Mutating an antibody against an L,D-transpeptidase domain, design by design

The target is the L,D-transpeptidase (L,D-TPase) catalytic domain-containing protein from Jeotgalibacillus.

Target sequence: MTLWIDVSVPKRELTLYDASEVIKRYPIAVGKMLTPTPRGNYMIVNKEENPGGPYGDMWMGLSKPHYGIHGTDNPASIGTEASQGCIRMYNEDAVELAYTVPLGTNVYIHN

Starting antibody, heavy-chain then light-chain variable domain, each numbered sequentially from its own first residue: VH: QVQLVQSGPEVKKPGASVKVSCKASGYTSNDAYVSWVRQAPGQGLEWLGWINPNNGKTNYAQKFQGRVTMTTDTSTSTASMELRSLRSDDTAVYYCARDDFAILIYTRGRRYVKDIPWGQGTLVTVSS VL: DIQMTQSPVSLSASVGDRVTITCRASQSIRKFLNWYQQKPGRAPKLLIYYASLSVTGGPSRFSGRGSETEFSLTISSLQPEDFATYYCQQRYSGVWTFGQGTKLEIK

Predicted structure:
Amino acid sequence: MTLWIDVSVPKRELTLYDASEVIKRYPIAVGKMLTPTPRGNYMIVNKEENPGGPYGDMWMGLSKPHYGIHGTDNPASIGTEASQGCIRMYNEDAVELAYTVPLGTNVYIHN
Amino acid sequence: QVQLVQSGPEVKKPGASVKVSCKASGYTSNDAYVSWVRQAPGQGLEWLGWINPNNGKTNYAQKFQGRVTMTTDTSTSTASMELRSLRSDDTAVYYCARDDFAILIYTRGRRYVKDIPWGQGTLVTVSS
Amino acid sequence: DIQMTQSPVSLSASVGDRVTITCRASQSIRKFLNWYQQKPGRAPKLLIYYASLSVTGGPSRFSGRGSETEFSLTISSLQPEDFATYYCQQRYSGVWTFGQGTKLEIK
């Protein structure tokens, strides 16, 4: 099993892969124009259940400091460019993803 | 599969300290915590705290702040819990459990979780 | 601090019965609640994780539901091996808090 995460900023979509196989697709929010979600290759480096506030039920930190994949207290923002650069998910999706992927899981963020 | 083997039973006098060890075999995880839970005779389960074996970070239950220390030795895959200033009401079976964060499995379109391994328990008796 | 109130404290039932055990949190814990089974002299065994996720290879007759403050564990058709003590446990606050337990005895 070779789990990795694909993030399409223009589609506002996160895809969980096992090697070349799609496991699940998730709608996400991405960064605003002036606070864009950083493109590149990263990995999950930490997790926190119930981080609170705007982060909702789950936080997954990226290898780029101060950036993460997390839940939300504003589910209406999912599918939009509404964040300060982090990747927002519905809370149930963020929890499912965090319970599925190990630390060190590769995250590819692209246009 | 991870197996957790704990140290043997202890008999202590009030005011002493006890150290219980928990050795993991068969697997090392960078995404797991070791929790410690006790159970006094005829009573329910009581959590003491957890330790992250990868970075040594701890979180102790408030009731045990100042009396408990949890440590790990990565070279031997062993977690330890020390409880100080023992009282008779600290008599209990002490368990370790390994809490793997990446616990979810998909199979045939359904979601399941892996088991959480627990040690066999260590009886600590505090009596004069 | 989050308190977990489990009910009933004890329950007598017959093989084949449908049994429901409840657990109430003093504040919202979302779905960060597990259920454990414990037999005398044994370590607890995980049954349900995150309110409703079943353990792989476990019996299908156990199901969990609930969110926020109200949770239940249901055994759809009680078997002889199900006579045990059951605990709920929250992990929402970064600490673990167990309910008082429910002892399920044969009638």
């Amino acid at each position: 099993m070779t789990l990795w995460i694909d993030v399409s900023v223009p589609k506002r979509e996160l895809t969980l892969y096992d090697a070349s196989e799609v496991i699940k697709r998730y709608p996400i929010a991405v960064g605003k124009m002036l606070t864009p979600t950083p493109r590149g290759n990263y990995m999950i480096v930490n997790k926190e259940e119930n981080p609170g506030g705007p982060y909702g039920d789950m936080w997954m930190g990226l290898s780029k400091p101060h950036y993460g994949i997390h839940g939300t207290d504003n589910p209406a923002s999912i599918g939009t460019e509404a964040s300060q650069g982090c990747i927002r998910m519905y809370n149930e999706d963020a929890v499912e993803l965090a319970y599925t992927v190990p630390l060190g899981t590769n995250v590819y963020i692209h246009n | 599969q991870v197996q957790l083997v704990q140290s043997g039973p202890e008999v202590k006098k009030p005011g002493a300290s006890v150290k219980v060890s928990c050795k993991a075999s068969g697997y090392t995880s960078n995404d797991a915590y070791v929790s410690w839970v006790r159970q006094a005779p005829g009573q329910g389960l009581e959590w003491l705290g957890w330790i992250n074996p990868n970075n040594g970070k701890t979180n102790y239950a408030q009731k045990f702040q100042g009396r408990v220390t949890m440590t790990t030795d990565t070279s031997t895959s062993t977690a330890s819990m020390e409880l100080r200033s023992l009282r008779s009401d600290d008599t209990a079976v002490y368990y370790c459990a390994r809490d793997d964060f990446a616990i979810l499995i998909y199979t045939r379109g359904r979601r399941y979780v892996k088991d959480i391994p627990w040690g066999q328990g260590t009886l600590v008796t505090v009596s004069s | 601090d989050i308190q977990m109130t489990q009910s009933p404290v004890s329950l007598s039932a017959s093989v084949g019965d449908r049994v429901t055990i409840t657990c109430r949190a003093s504040q919202s814990i979302r779905k960060f609640l597990n259920w454990y089974q414990q037999k005398p002299g044994r370590a607890p065994k995980l049954l349900i994780y995150y309110a409703s996720l079943s353990v792989t290879g476990g019996p299908s007759r156990f199901s969990g539901r609930g969110s926020e403050t109200e949770f239940s564990l249901t055994i759809s058709s009680l078997q002889p091996e199900d006579f045990a003590t059951y605990y709920c446990q929250q992990r929402y606050s970064g600490v673990w808090t167990f309910g008082q337990g429910t002892k399920l005895e044969i009638k």

Every structure and binding outcome described here is a computed prediction; nothing was measured.

The first design carries three mutations: heavy-chain Tyr106→Lys in CDR-H3, light-chain Tyr49→Ile in the framework, and light-chain Tyr50→Val in CDR-L2. For this binder, association with the target is predicted to be strongly disfavored relative to the starting antibody, which stays the working design. Before the change, both light-chain tyrosines rest against target Tyr99, and Tyr50 also reaches target Val95. Ile49 loses its contact and Val50 keeps only Tyr99. Lys106 merely grazes target Ile23. The whole binder also settles in a shifted pose, so the loss can't be pinned on one mutation, though giving up two aromatic rings beside a target tyrosine probably hurts.

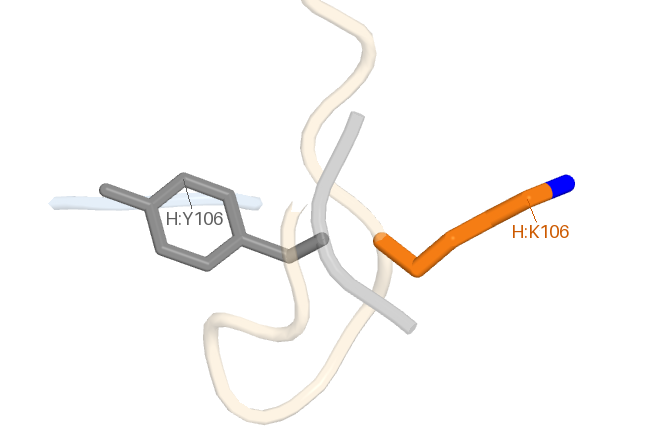
Heavy-chain Tyr106→Lys, with the old side chain in gray and the new one in orange, the old binder laid onto the new pose; no target residue is close enough to be drawn. These views use one predicted model apiece and draw its polar contacts as dashes; the discussion ignores those that don't recur across predictions.

Next come heavy-chain Asp99→Arg in CDR-H3 and light-chain Tyr92→His in CDR-L3. It would seem that this pair leaves predicted affinity for the target higher, and both mutations are carried forward. Heavy-chain Asp99 makes no lasting contact, whereas Arg99 forms a salt bridge with target Glu49. Light-chain His92 keeps the contacts Tyr92 had with target Asn50, including a hydrogen bond from its backbone. The likeliest reason for the gain is the new pairing of opposite charges at Glu49, although the two mutations were never separated.

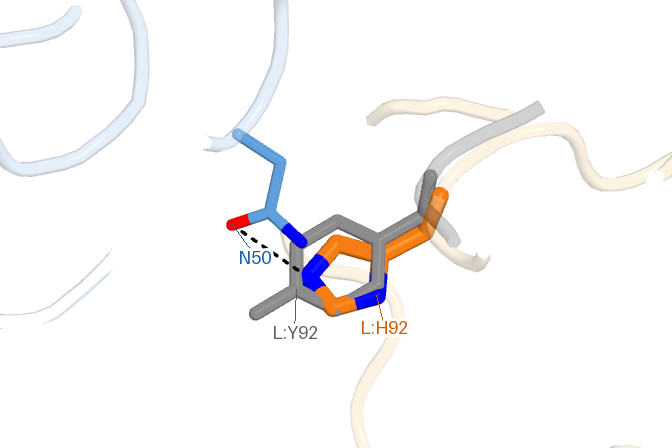
Light-chain Tyr92→His beside target Asn50.

Another design combines heavy-chain Phe101→Leu and Tyr112→Thr, both in CDR-H3, with light-chain Arg91→Phe in CDR-L3. Its predicted affinity probably stays level with that of the working design, so none of the three is kept. Heavy-chain Phe101 touches target Lys47, Glu49, Met58, Ala98 and Tyr99; Leu101 keeps only Lys47. Light-chain Phe91 still lies against Glu49 but can't form the salt bridge that Arg91 made there. Position 112 has no lasting contact either way. Contacts are clearly lost, and they don't explain why the prediction holds steady.

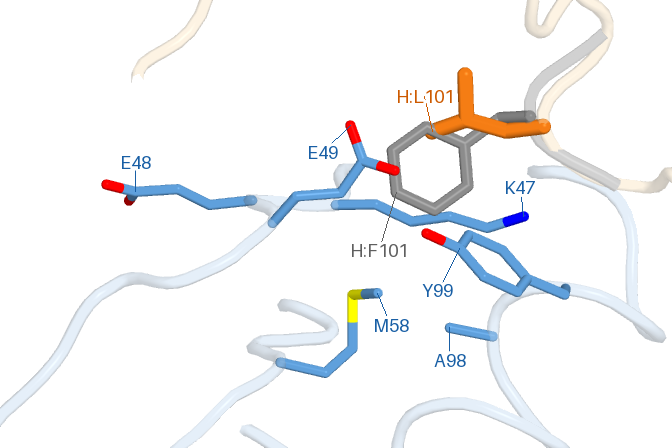
Heavy-chain Phe101→Leu, with target Lys47, Glu48, Glu49, Met58, Ala98 and Tyr99.

Heavy-chain Arg111→Thr in CDR-H3 is now tried alongside light-chain Tyr49→Asn and Tyr50→His. For the binder carrying all three, association with the target is predicted to be strongly disfavored relative to the working design, which is unchanged. Heavy-chain Arg111 forms a salt bridge with target Glu96, despite sitting near the like-charged Lys24; Thr111 makes no lasting contact. Light-chain Asn49 loses target Tyr99, while His50 still reaches Val95 and Tyr99. Losing the positive charge opposite Glu96 is a plausible contributor, but so is losing the ring at position 49.

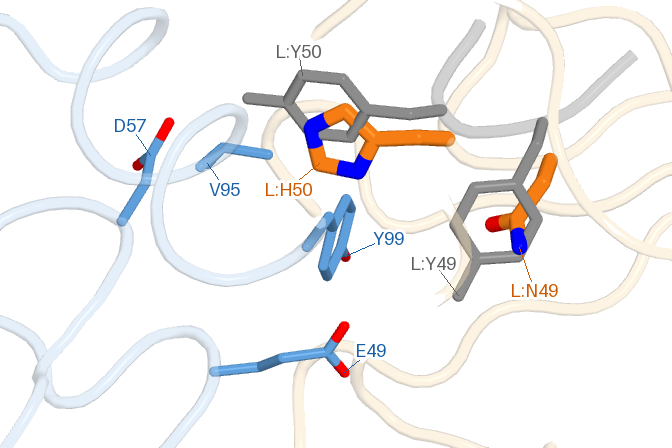
Light-chain Tyr49→Asn and Tyr50→His, with target Glu49, Asp57, Val95 and Tyr99.

The following design changes two neighbors in CDR-H1: heavy-chain Asn30→Asp and Asp31→Tyr. It would seem that the pair leaves predicted affinity much lower, and neither is kept. On paper the contacts improve. Asp30 gains a salt bridge with target Lys47, and the side chain of Tyr31 hydrogen-bonds to the Lys47 backbone while resting against Lys47 and Leu103. Asp31 had touched only Leu103. The contacts therefore don't explain the drop, a reminder that more of them need not mean a better prediction.

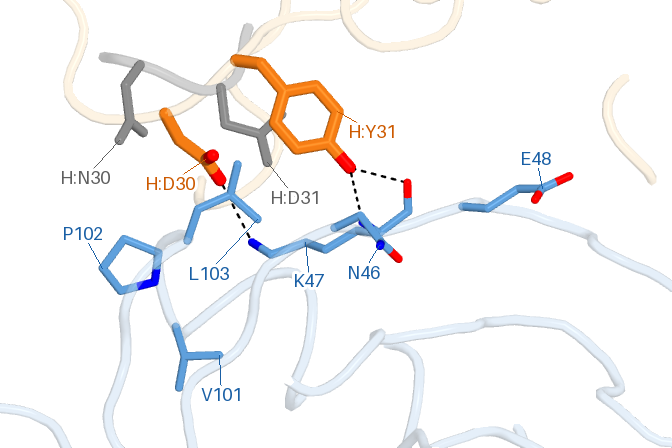
Heavy-chain Asn30→Asp and Asp31→Tyr, with target Asn46, Lys47, Glu48, Val101, Pro102 and Leu103.

Heavy-chain Phe101→Met is paired here with light-chain Tyr49→Trp. This variant's predicted affinity probably sinks below that of the working design, which stands. Heavy-chain Met101 holds on to target Lys47, Glu49 and Tyr99 but loses Met58 and Ala98. Light-chain Trp49 keeps its place against target Tyr99, so an aromatic ring there isn't enough to rescue the pair. The narrower reach of Met101 may contribute.

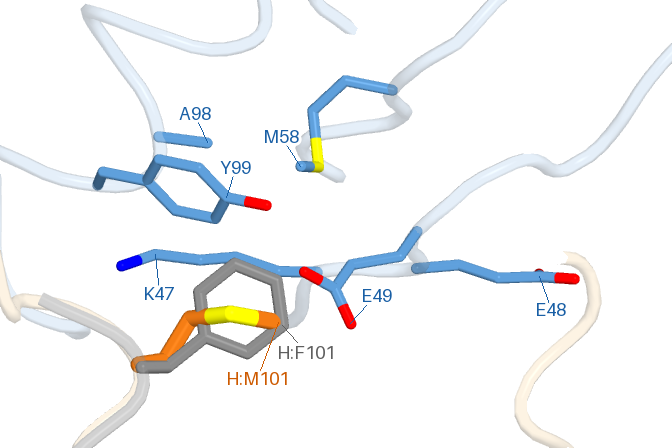
Heavy-chain Phe101→Met, with target Lys47, Glu48, Glu49, Met58, Ala98 and Tyr99.

Two CDR-H3 mutations come next, heavy-chain Phe101→Lys and Arg111→Pro. For this binder, association with the target is predicted to be strongly disfavored relative to the working design, and both are dropped. Lys101 loses every contact that Phe101 made, and the neighboring Arg99 loses its salt bridge with target Glu49. Pro111 only brushes Glu96, with no charge to pair with it. A likely factor at position 101 is that a lysine sits poorly near target Lys47, which is also positive.

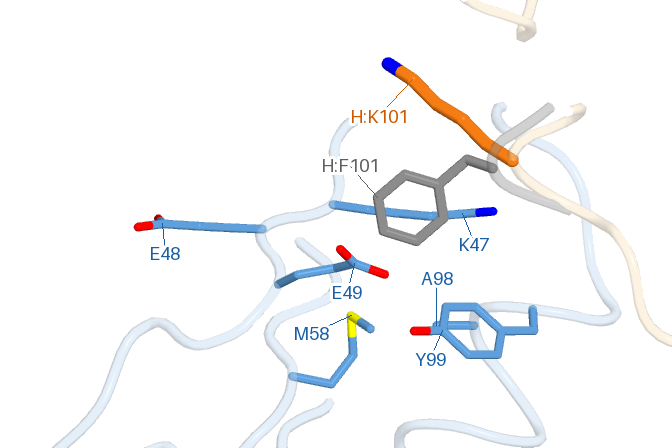
Heavy-chain Phe101→Lys, with target Lys47, Glu48, Glu49, Met58, Ala98 and Tyr99.

Asparagine now goes in at two places: heavy-chain Leu104→Asn in CDR-H3 and light-chain Tyr50→Asn in CDR-L2. It would seem that these mutations leave predicted affinity much lower, so the working design is untouched. Heavy-chain Asn104 keeps its backbone pairing with target Tyr99 and even adds hydrogen bonds to Thr100 and to the backbone of Glu96. Light-chain Asn50, by contrast, loses Val95 and hardly meets Tyr99. Swapping a large aromatic side chain for a small polar one there is the more visible loss.

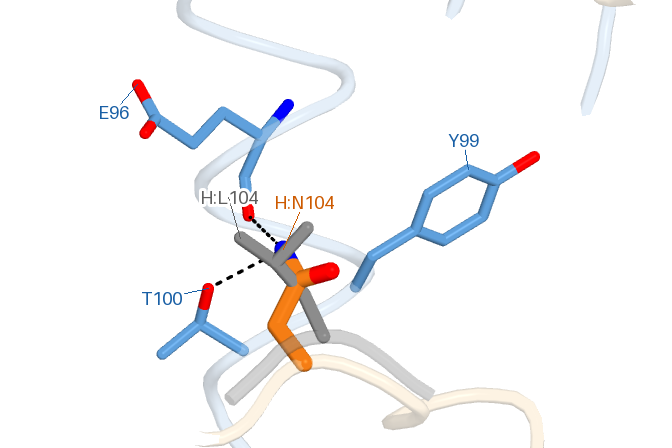
Heavy-chain Leu104→Asn, with target Glu96, Tyr99 and Thr100.

Heavy-chain Phe101→Leu returns, this time with heavy-chain Tyr106→Leu and with light-chain Phe32→Val in CDR-L1. This variant's predicted affinity probably rises above that of the working design, and all three mutations are carried forward. Heavy-chain Leu101 keeps target Lys47 and Glu49. Leu106 broadens its contacts from Ile23 alone to Ile23, Glu96 and Thr100. Light-chain Val32 gives up Glu49 and Asp57 and just touches Asn50. The gain may come from the greasy Leu106 finding more surface than Tyr106 did, but the trio was tested only as a set.

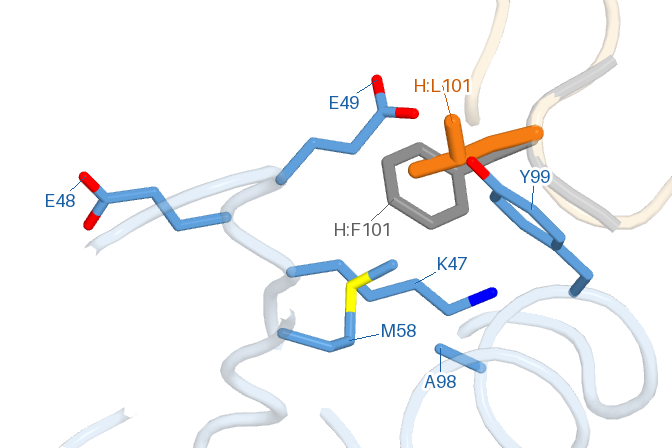
Heavy-chain Phe101→Leu, with target Lys47, Glu48, Glu49, Met58, Ala98 and Tyr99.

The design after that has heavy-chain Tyr112→Thr in CDR-H3 and light-chain His92→Tyr in CDR-L3, the latter restoring the starting residue. For this binder, association with the target is predicted to be favored over the working design, and both mutations are carried forward. Heavy-chain Thr112, like Tyr112, makes no lasting contact. Light-chain Tyr92 still rests against target Asn50 and regains the hydrogen bond from its backbone. Unmutated heavy-chain Arg108 also moves against target Glu21, its opposite in charge. Either change could underlie the gain.

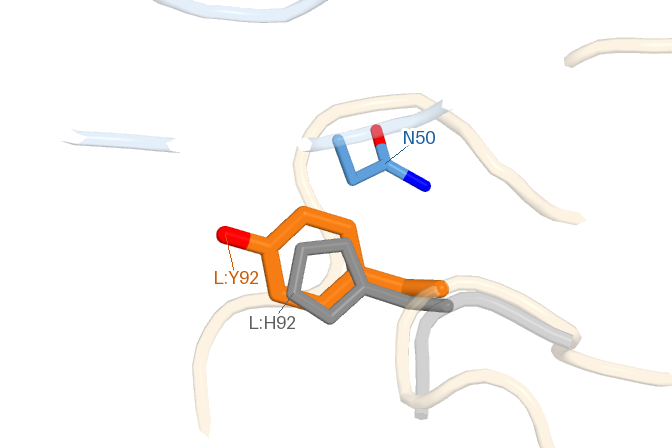
Light-chain His92→Tyr beside target Asn50.

Two charged residues are replaced in the next design: heavy-chain Asp31→Asn in CDR-H1 and Arg111→Leu in CDR-H3. It would seem that the two together leave predicted affinity lower, and neither is kept. Asn31 still lies against target Leu103, as Asp31 did. Leu111 makes no lasting contact, so the salt bridge between Arg111 and target Glu96 is gone. That lost charge pairing is the clearest candidate for the decline.

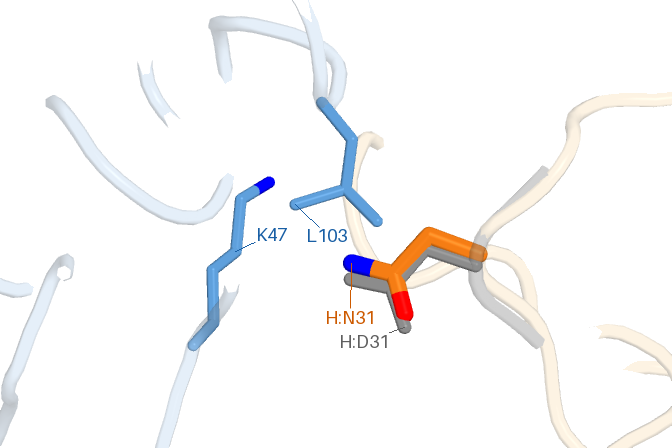
Heavy-chain Asp31→Asn, with target Lys47 and Leu103.

Heavy-chain Leu106→Ile in CDR-H3 is then combined with light-chain Val32→Phe, which restores the starting residue in CDR-L1. This variant's predicted affinity probably sinks below that of the working design, which stays as it was. Light-chain Phe32 recovers its contacts with target Glu49 and Asp57. Heavy-chain Ile106, however, keeps only Glu96, losing Ile23 and Thr100. Leucine and isoleucine are equally greasy, so the difference may lie in their shape.

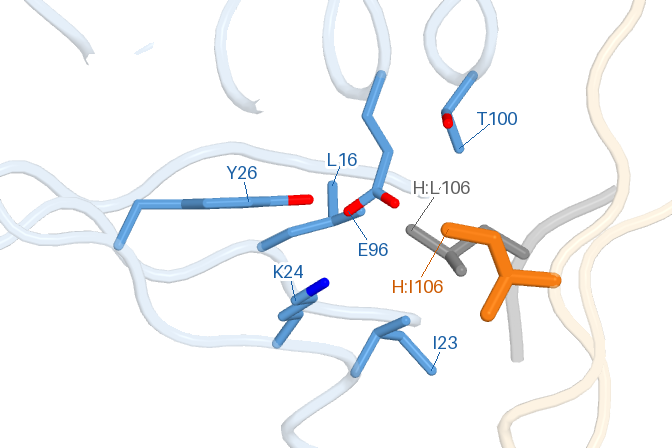
Heavy-chain Leu106→Ile, with target Leu16, Ile23, Lys24, Tyr26, Glu96 and Thr100.

Attention moves to the light chain, with Tyr50→Leu in CDR-L2 and Tyr92→Gly in CDR-L3. For the binder carrying both, association with the target is predicted to be strongly disfavored relative to the working design, and both are dropped. Leu50 keeps target Tyr99 but loses Val95, and neighboring Tyr49 loses Tyr99 as well. Gly92, with no side chain to offer, loses Asn50 entirely, including the backbone hydrogen bond. Two aromatic rings disappear at once, which probably matters, though their shares can't be told apart.

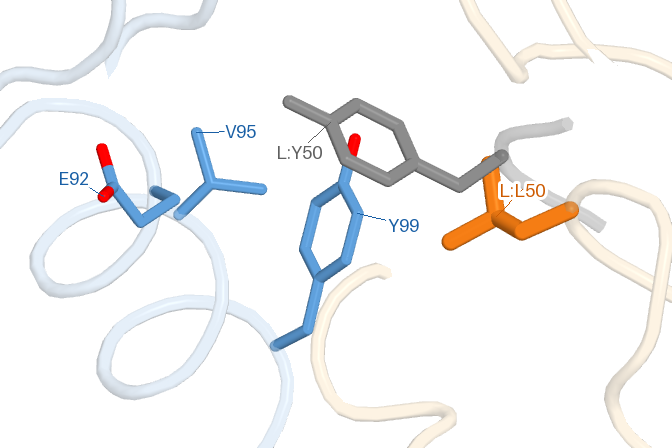
Light-chain Tyr50→Leu, with target Glu92, Val95 and Tyr99.

Back on the heavy chain, Asn30→Ile in CDR-H1 joins Ala102→Gly in CDR-H3. It would seem that this pair leaves predicted affinity much lower, and the working design holds. Ile30 settles more firmly against target Leu103 than Asn30 did. Gly102 loses the contact Ala102 had with Pro102 and only skims Lys47, Ala98 and Tyr99. Glycine lacks even alanine's small methyl group and makes a loop more flexible, either of which could cost binding here.

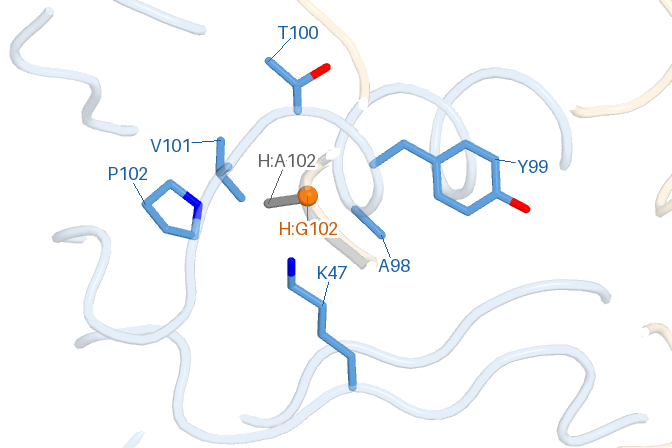
Heavy-chain Ala102→Gly, with target Lys47, Ala98, Tyr99, Thr100, Val101 and Pro102.

Position 102 is mutated again, now as heavy-chain Ala102→Glu together with Leu104→Met, both in CDR-H3. This variant's predicted affinity probably sinks far below that of the working design, so neither is kept. Glu102 still touches target Pro102, and Met104 keeps its contacts with Glu96 and Tyr99, backbone hydrogen bond included. The listed contacts don't explain so large a drop. One possibility is that a bulkier, charged side chain suits the spot beside a proline less well than alanine does.

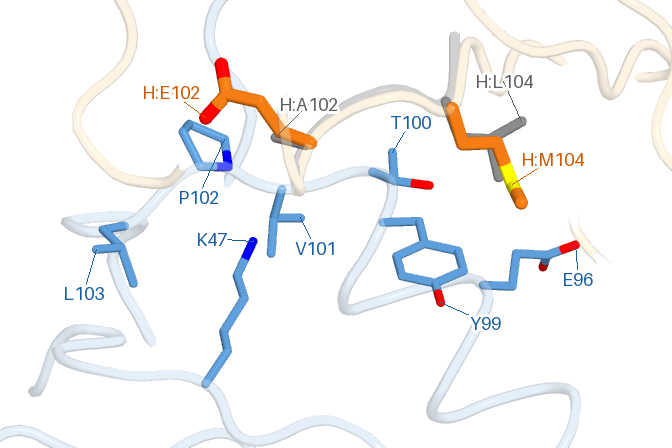
Heavy-chain Ala102→Glu and Leu104→Met, with target Lys47, Glu96, Tyr99, Thr100, Val101, Pro102 and Leu103.

Three mutations follow: heavy-chain Arg99→Tyr and Leu104→Arg in CDR-H3, and light-chain Tyr92→Thr in CDR-L3. For this binder, association with the target is predicted to be strongly disfavored relative to the working design, which is unchanged. Heavy-chain Tyr99 replaces the salt bridge to target Glu49 with a hydrogen bond. Arg104 retains its neighbors Glu96 and Tyr99, and light-chain Thr92 still hydrogen-bonds to Asn50. Losing the full charge pairing at Glu49 is one plausible cost among three changes.

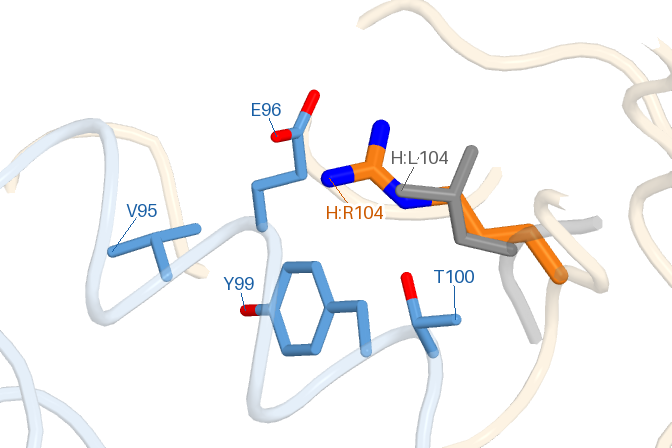
Heavy-chain Leu104→Arg, with target Val95, Glu96, Tyr99 and Thr100.

Heavy-chain Asp31→Met in CDR-H1 and Ile103→Ser in CDR-H3 are tried with light-chain Arg30→Tyr in CDR-L1. It would seem that this set leaves predicted affinity much lower, and none of it is kept. The pose shifts. Heavy-chain Met31 trades target Leu103 for Asn46, while Ser103 loses the backbone pairing with Tyr99, and unmutated Leu104 loses its contacts there too. Light-chain Tyr30 rests against Glu92 instead of forming a salt bridge with Asp57. With so much moving together, no single mutation can be blamed.

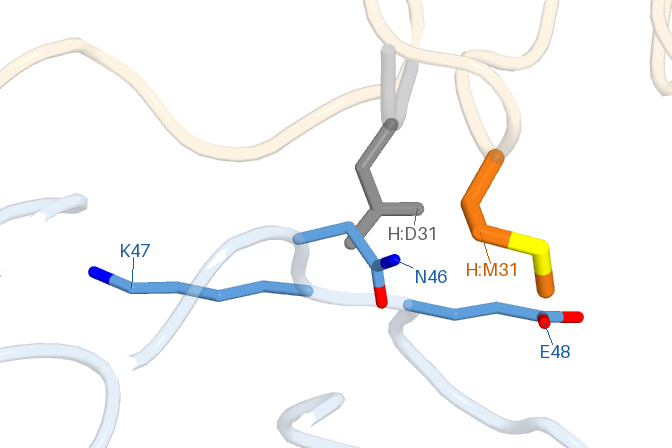
Heavy-chain Asp31→Met, the old binder laid onto the new pose, with target Asn46, Lys47 and Glu48.

That closes the series. The best design is the one reached with heavy-chain Tyr112→Thr and light-chain His92→Tyr. Relative to the start it carries heavy-chain Asp99→Arg, Phe101→Leu, Tyr106→Leu and Tyr112→Thr, plus light-chain Phe32→Val, and its predicted binding is far better than the starting antibody's.

Final design, heavy-chain then light-chain: VH: QVQLVQSGPEVKKPGASVKVSCKASGYTSNDAYVSWVRQAPGQGLEWLGWINPNNGKTNYAQKFQGRVTMTTDTSTSTASMELRSLRSDDTAVYYCARRDLAILILTRGRRTVKDIPWGQGTLVTVSS VL: DIQMTQSPVSLSASVGDRVTITCRASQSIRKVLNWYQQKPGRAPKLLIYYASLSVTGGPSRFSGRGSETEFSLTISSLQPEDFATYYCQQRYSGVWTFGQGTKLEIK

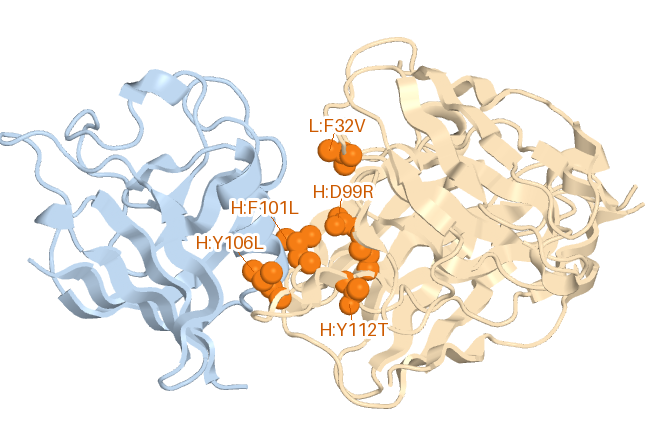
The whole final complex, with the target in pale blue, the binder in pale orange, and the side chains that differ from the start as orange spheres.

What does this target want from a binder? The predictions favor a CDR-H3 that is greasy in the middle and positively charged on either side. Heavy-chain Leu104 and Ile103 line up with target Tyr99 through their backbones, and every design that changed either one fared far worse, always with other mutations present. Leucine appears to suit heavy-chain position 106, where it meets target Ile23, Glu96 and Thr100; lysine and isoleucine appeared only in designs that lost ground. At position 101 leucine is at least tolerated, while the designs with methionine and lysine did worse. Alanine looks best kept at 102, since the designs with glycine and glutamate both fell sharply.

The charges should answer the target's acidic residues. Heavy-chain Arg99 pairs with Glu49 and Arg111 with Glu96, and all three designs that replaced Arg111 lost predicted affinity. Light-chain Arg30 pairs with Asp57, though its one replacement came amid a shifted pose. Light-chain Arg91 seems less critical, because a design with phenylalanine there held level.

On the light chain, the predictions favor aromatic side chains at 49 and 50, against target Tyr99 and, for position 50, Val95. Every replacement tried at either position belonged to a losing design, even tryptophan at 49. At 92, tyrosine and histidine both appear in improved designs, while glycine and threonine appear only in poor ones.

The advice, then, is to avoid putting lysine near target Lys47, removing the arginine opposite Glu96, or trimming the light-chain tyrosines. Heavy-chain positions 30 and 31 also call for caution: every design that altered them did worse, even when contacts were gained. Most mutations traveled in company, so these are leanings to test one at a time, not settled rules.